# Designing a nanobody against a Finegoldia tyrosine kinase

The target was a non-specific protein-tyrosine kinase from Finegoldia, or possibly one domain of it.

Target sequence: MKDKTLFNEQYKYLRTNVKFAGDGIKSIVVTSGYFGEGKTSVAANLAKSFALSNHKVVIVDMDLRRPSLRNFYDIDTEIGVTNVVVNKMDFNLAISHDESIWDLDIIHAGAIPPNANELVSSDSMKNFIRILEANYDYVIIDTPPIEAYSDAVVLSAICDATLLVYKVGETKKSDIEKSIDSIRNVNGNLIGLVRINEK

The binding site was mostly loops, with a little helix and strand. The target's I79, M89, L93 and I95 offered hydrophobic surface, with polar D90 and N92 among them. Further along came H97, W102 and Y136, together with acidic E99, D103 and D105. Another loop supplied D76, T77 and E78.

The binder was a nanobody of 118 residues.

Starting sequence: QVQLQESGGGLVQPGGSLRLSCAASGSTFPIYAMGWYRQVPGKERELVATIITDGKKYFADSARGRFTISRGNAKNTVYLQMNNLKPEDTAVYYCWSKGYGFRGRSTWGQGTQVTVSS

Predicted structure:
């Protein structure tokens, strides 16, 4: 219980910093430089923190290469991001709800597409994100790592804000700087670095 | 709590037809969407067809042109007419419903077996 209470307070602090980063931030890309640096855990906990603060939140699995939100949530529909963007399905069909957190919706990736980068870059994807921004207070977008794929960089260019996650003592400073440059080169709004201890 | 009751599955020869039906009970309306998924053992469930309250219909590529979905009047009942059935249509077919709004929940039926075999 102590660990959960301290952990929750850390994400309350992150939530506050996001709010101070700028007016009107709704869509937030969460990414990392490399696999295994904790980006999905950060995305899930940030979304939880906003939802527990009486915000209407959706967390979206945009890791269309190696989706993992099913590991964090019970998904009650097989319809996901790819169905909405490719097949033009109503986004409401893709929504799952967290049993323990009333104000948190989840949209899982759906089927892994053969052309993930083209899909992420599409007008349909941009429209999907705009629809979510119109229906939620916050849209938390879990993405693949930057060094593996350009997907997170592409999404950072069309979303309101980006958070970059790294592991203390494992991620090289030069790799963090390279990730920052990638986001900024497309005029992404990098609002913070989120460091994860080895725990 | 919505409860779904399926009927109409069975054994049919290739080229044949089946009509599945599903009735929702135990909840006051409205239900936002109803439809059908199918599952072959060892694989994930896949969408077959769904219909939403405004009448829009969505079909998997494998079902388009061969299957029709419709919804009963004021009853929360959905029908799947499956024509020109093929062996690859063999699966357990699950009725599915989703409630309205931010908190609308999905509910699944028990499933009905459809077997297409000569």

Residues are numbered sequentially along each chain, not by an antibody scheme. Of the nanobody's three binding loops, CDR1 and CDR2 began around the target's L93, while CDR3 stretched from there to its W102 and D103. Framework residues met the target's M89 and the D76 loop.

All structures and binding outcomes here were computed, not measured. Each mutant was made from the best design so far, called the parent sequence, and compared with it.

1. With T50→K and Y58→S in CDR2, affinity for the target was predicted to decrease. The binder's Y58 had rested against the target's M89 and L93, which T50 only grazed. The mutant could not be placed reliably, so its contacts were unknown. Removing a ring and adding a charge beside hydrophobic residues could each have hurt. Neither swap was kept.

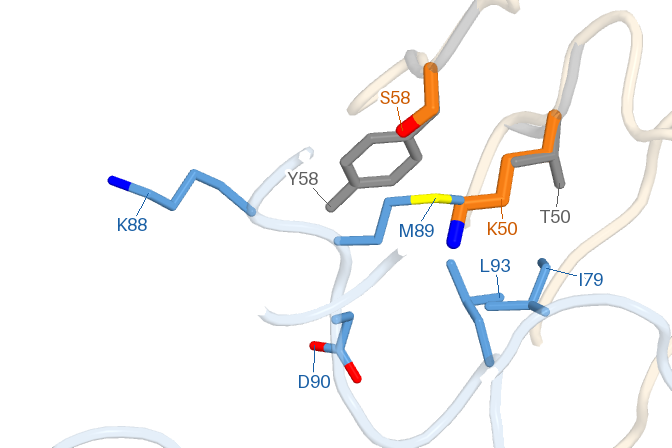
Y58→S and T50→K laid onto the parent's pose, with old side chains gray, new ones orange and target residues, including M89, D90 and L93, blue. Here and below, any dashes link polar atoms that lie close in one sampled model; the text follows the consensus of the predictions, so the two can differ.

2. Following I52→T in CDR2 and F102→Y in CDR3, the target was expected to be bound less well than by the parent sequence. The binder's I52 had touched the target's L93, while F102 lay against the target's K56, W102, D103, D105 and Y136. Both swaps added a hydroxyl to a nonpolar side chain, which may have disturbed the packing, but no trustworthy model emerged to show it. The parent sequence stayed.

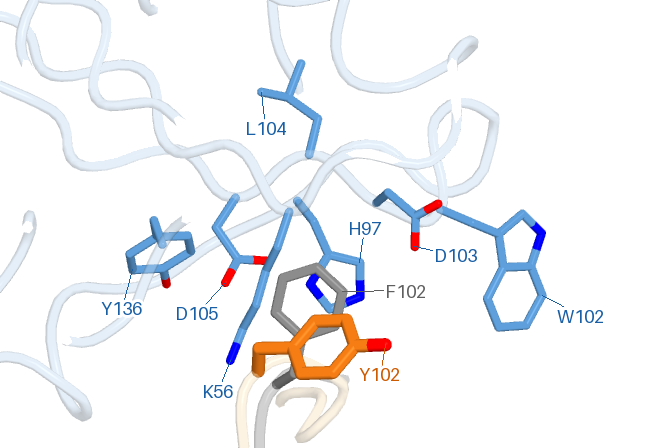
F102→Y among target residues including K56, W102, D103, D105 and Y136.

3. The modelled interaction between the target and the mutant carrying Y32→R and Y58→F suffered. In CDR1, Y32 had hydrogen-bonded to the target's D90 and leaned on its N92 and L93. Arginine might in principle pair with that aspartate, but it gave up the aromatic face, whereas phenylalanine at binder position 58 kept the ring and lost only a hydroxyl. The mutant's placement was uncertain, neither swap could be blamed alone, and both were dropped.

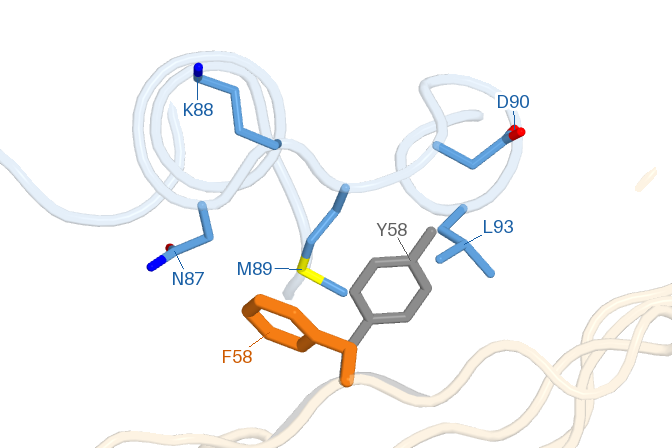
Y58→F laid onto the parent's pose, near the target's K88, M89, D90 and L93.

4. The verdict on K98→L in CDR3: probably a worse binder, by prediction. The lysine had run alongside the target's N92, L93 and I95 and hydrogen-bonded to the backbone of I95. Leucine offered hydrocarbon for that surface but no side-chain donor, so the missing bond was a plausible cause, although no dependable pose confirmed it. K98 was retained.

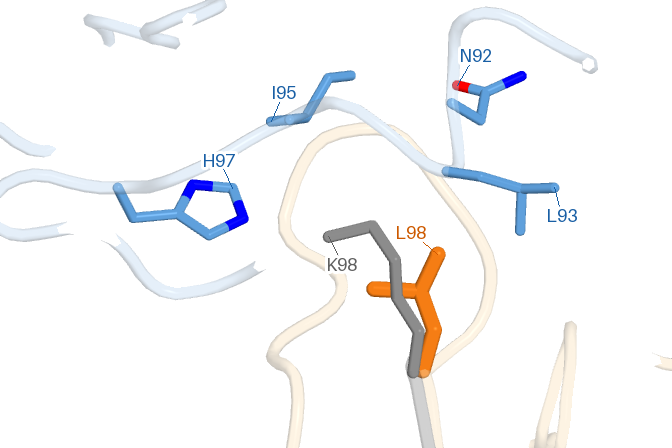
K98→L beside the target's N92, L93, I95 and H97.

5. When K98→Y was engineered into the binder, the target was predicted to find it a looser partner. Tyrosine can donate a hydrogen bond, but its rigid, uncharged ring may have been unable to follow lysine's path to the backbone of the target's I95. The new contacts could not be established. A donor alone did not appear to be enough, and the lysine stayed.

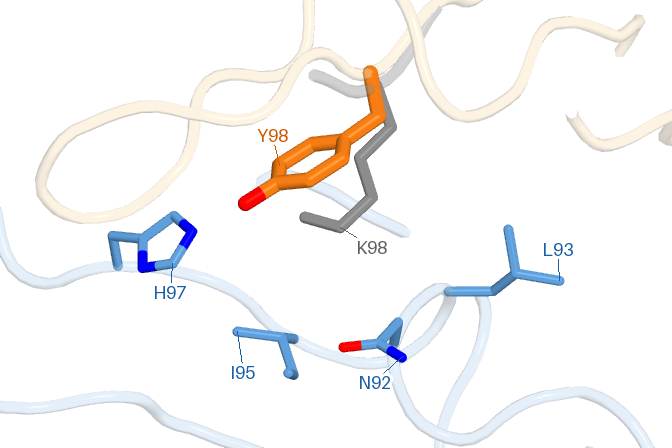
K98→Y laid onto the parent's pose, with the target's N92, L93, I95 and H97.

6. With Y32→W in CDR1, predicted affinity increased greatly. Tryptophan gave up tyrosine's hydrogen bond to the target's D90 and instead lay across D90, N92 and L93, suggesting that broad coverage mattered more here than that bond. Elsewhere, the binder's Y37 gained a hydrogen bond to the target's T77, and the target's N92 picked up packing from Y100 and a hydrogen bond from the G101 backbone, both in CDR3. The binder's I52 eased away from the target's L93. This mutant became the parent sequence.

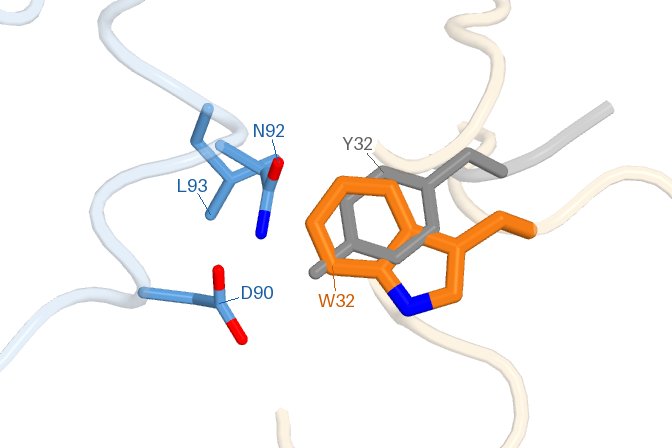
Y32→W against the target's D90, N92 and L93.

7. Following I52→T and Y100→F, the target was expected to be bound far less well than by the parent sequence. By now the binder's I52 only brushed the target's L93, and its Y100 sat against the target's N92. Threonine made the first position smaller and more polar, and phenylalanine took the hydroxyl from the second. These modest contacts did not explain so large a drop, and the mutant gave no reliable pose. It was set aside.

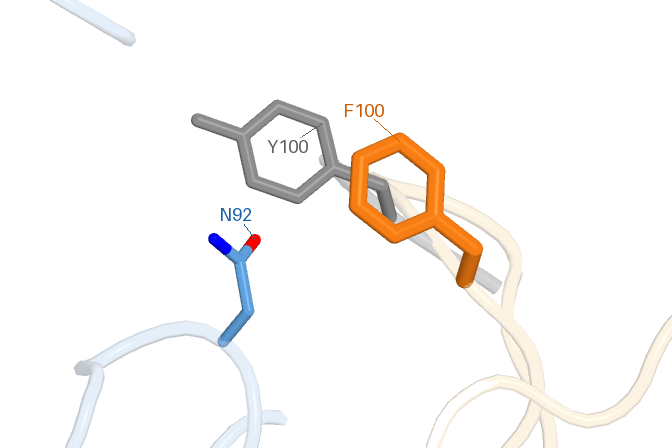
Y100→F next to the target's N92.

8. The computed strength of the interaction between the target and the F102→R mutant was essentially unaffected. Phenylalanine had nestled against the target's K56, D103, D105 and Y136. Arginine lay against its H97 and W102 instead, hydrogen-bonding to H97 and the W102 backbone and forming a salt bridge with D105. Other contacts shifted too: the binder's Y58 gained a bond to the target's D90 backbone, for example, while its Y37 lost the one to T77. Gains and losses seemed to cancel, and the parent sequence kept F102.

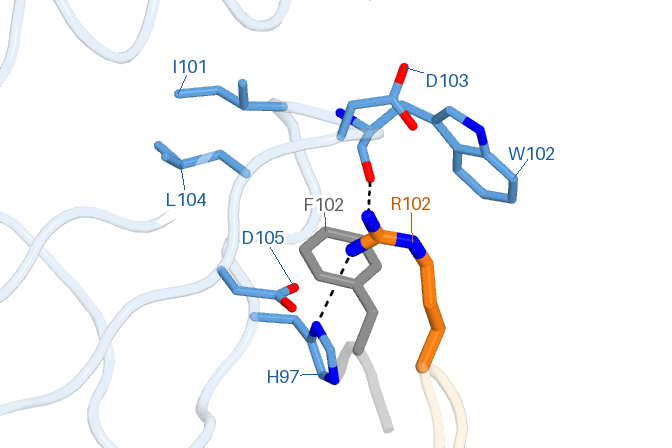
F102→R with the parent laid onto the new pose, near the target's H97, W102, D103 and D105.

9. For W32→Y together with Y58→N, the prediction was a far worse binder. The first swap withdrew the larger ring from the target's D90, N92 and L93, undoing the gain of mutant 6, which could have accounted for much of the loss. The second left a short polar side chain where a ring had covered the target's M89 and L93. Its share was unclear, as was the mutant's position on the target, and neither swap was carried forward.

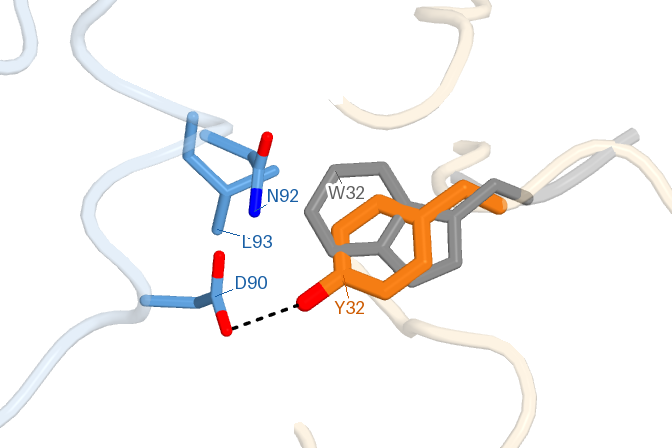
W32→Y beside the target's D90, N92 and L93.

10. With G101→N and R103→K built into CDR3, the nanobody was modelled as a looser partner. The G101 backbone had hydrogen-bonded to the target's N92, whereas asparagine made no lasting contact. R103 had formed a salt bridge with the target's D103 and a hydrogen bond to its W102 backbone. Lysine rested on the target's H97 and W102 but made neither link, despite keeping the positive charge. Either swap could have caused the decline, and both were discarded.

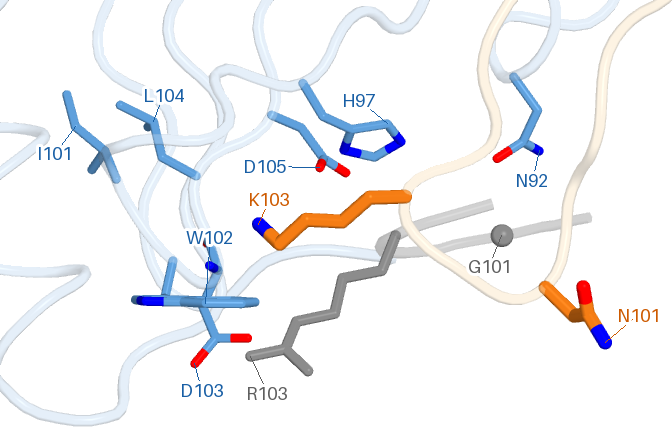
R103→K and G101→N with target residues including N92, H97, W102 and D103.

11. With Y58→L and G101→L, predicted affinity fell steeply. Leucine at binder position 58 was hydrophobic, like the target's M89 and L93, but lacked the flat ring that had met them. At position 101 it added bulk and restricted a backbone that had bonded to the target's N92. Both explanations remained guesses without a convincing model of the complex. The parent sequence was unchanged.

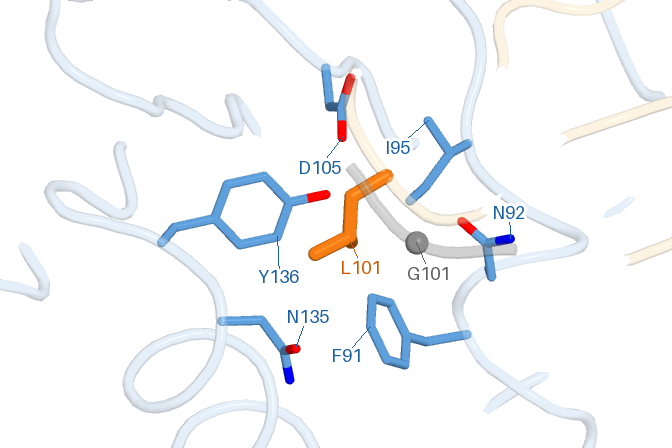
G101→L among target residues including F91, N92, I95 and Y136.

12. Following K98→R, the target was predicted to be held less well than by the parent sequence. Arginine kept lysine's packing and backbone bond at the target's I95, and added hydrogen bonds to its H97 and N92 backbone. However, it no longer lay against the target's L93, and the binder's Y100 and G101 lost their contacts with N92. The bulkier head group may have won its bonds at its neighbors' expense. As with leucine and tyrosine, the slender, charged lysine seemed the better fit, and it stayed.

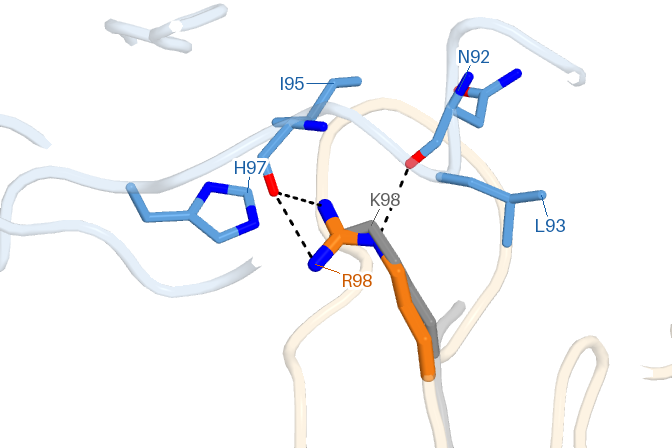
K98→R alongside the target's N92, L93, I95 and H97.

13. The modelled interaction between the target and the W32→S mutant suffered badly. Serine was much too small to span the target's D90, N92 and L93 as tryptophan had, and the mutant found no well-defined placement. The result fitted the idea that this CDR1 position needed a broad aromatic surface more than a hydroxyl. W32 was kept.

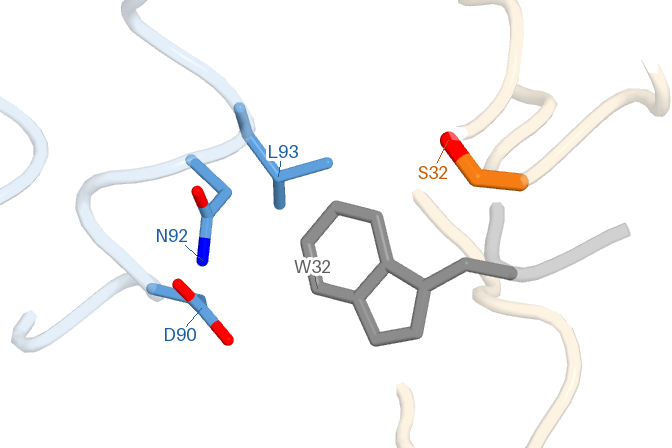
W32→S near the target's D90, N92 and L93.

14. The verdict on K56→Q in the binder's CDR2 with G104→S in CDR3: a far better predicted binder. Binder position 56 made no lasting target contact before or after. The G104 backbone had hydrogen-bonded to the target's H97, while serine only skimmed its N92, I95, S96 and H97. The gains appeared elsewhere. The binder's R103 added packing on the target's H97 and a bond from its own backbone to D105, and its Y58 bonded to the target's D90 backbone, although Y37 lost its bond to T77. Serine may have steadied the loop, but removing the lysine's charge could also have mattered, and neither swap was tested alone. Both entered the parent sequence.

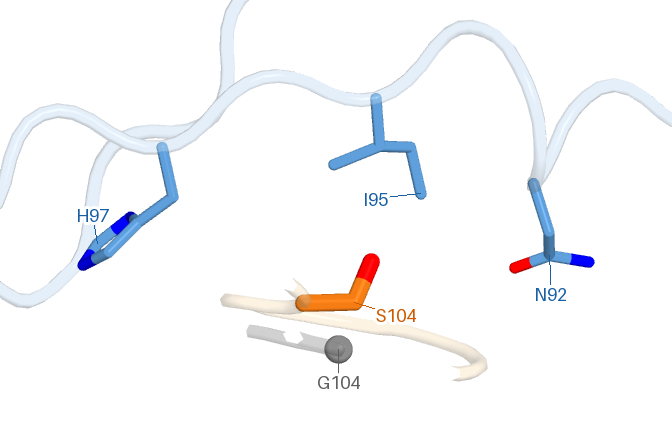
G104→S beside the target's N92, I95 and H97.

15. When Y58→N and F102→K were introduced, the target was expected to find the nanobody a much looser partner. The binder's Y58 had covered the target's M89 and L93 while bonding to its D90 backbone, a reach that asparagine was unlikely to match. Lysine removed the ring that had met the target's K56, D103, D105 and Y136. Arginine had been tolerated there in an earlier parent, so positive charge alone was a doubtful explanation. The new contacts were unresolved, and the mutant was dropped.

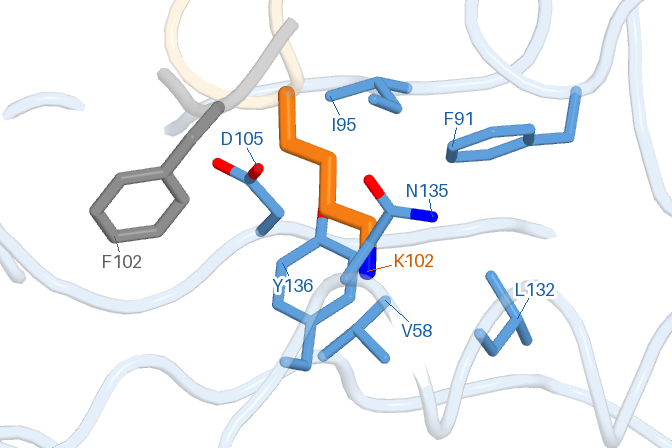
F102→K laid onto the parent's pose, with target residues including F91, I95, D105 and Y136.

16. With Y58→G and R103→H, computed affinity decreased sharply. Glycine left no side chain to meet the target's M89, D90 and L93. Histidine, shorter than arginine and mostly uncharged, was ill suited to keep the salt bridge with the target's D103 while lying along its H97 and W102. No credible pose was obtained, the two effects could not be separated, and neither swap was kept.

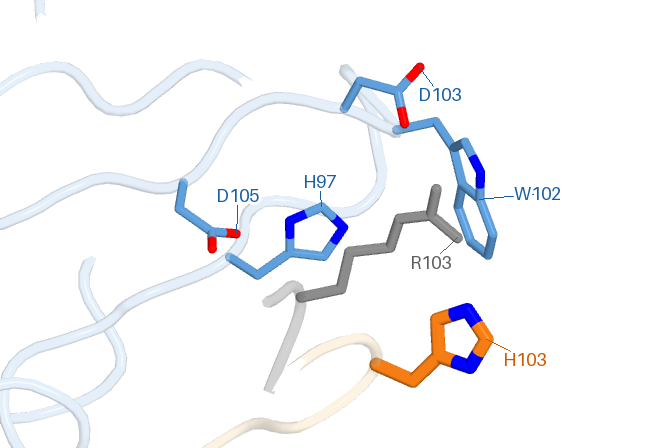
R103→H laid onto the parent's pose, near the target's H97, W102, D103 and D105.

The best design overall was mutant 14, which carried Y32→W, K56→Q and G104→S. It was predicted to bind far better than the starting nanobody, and its interface was modelled with confidence.

Final sequence: QVQLQESGGGLVQPGGSLRLSCAASGSTFPIWAMGWYRQVPGKERELVATIITDGQKYFADSARGRFTISRGNAKNTVYLQMNNLKPEDTAVYYCWSKGYGFRSRSTWGQGTQVTVSS

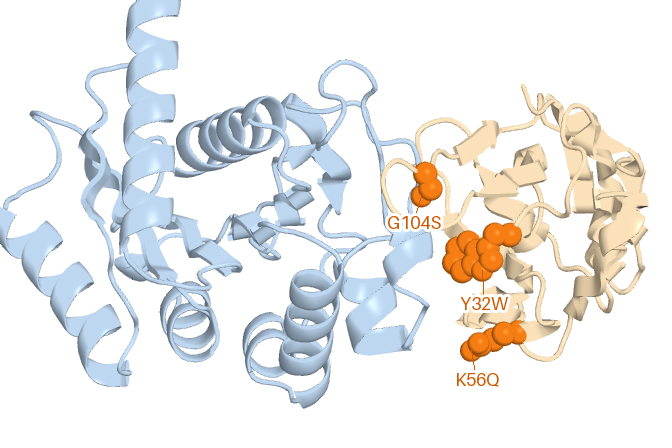
The whole final complex, with the target pale blue, the binder pale orange and the side chains from Y32→W, K56→Q and G104→S as orange spheres.

Around the target's M89, D90, N92 and L93, the predictions favored large aromatic side chains. The clearest case was binder position 32, where tryptophan far outdid tyrosine and serine. Tyrosine looked worth keeping at position 58, since every mutant that replaced it fared worse, though always alongside another swap. At position 98, reaching the backbone of the target's I95, lysine was preferred over leucine, tyrosine and even arginine.

Toward the target's H97, W102, D103 and D105, binder position 102 accepted phenylalanine or arginine. On the weaker evidence of paired swaps, the predictions favored arginine at 103, glycine at 101, and serine at 104 together with glutamine at 56, and they argued for leaving I52 and Y100 alone. The binder's Y37, L47, W96, R105, S106 and W108 completed the interface but were never varied.

The changes to avoid, by these predictions, were shrinking the rings over the hydrophobic patch and treating lysine and arginine as interchangeable. Extra hydrogen bonds were no guarantee of tighter predicted binding when they came at the cost of existing packing.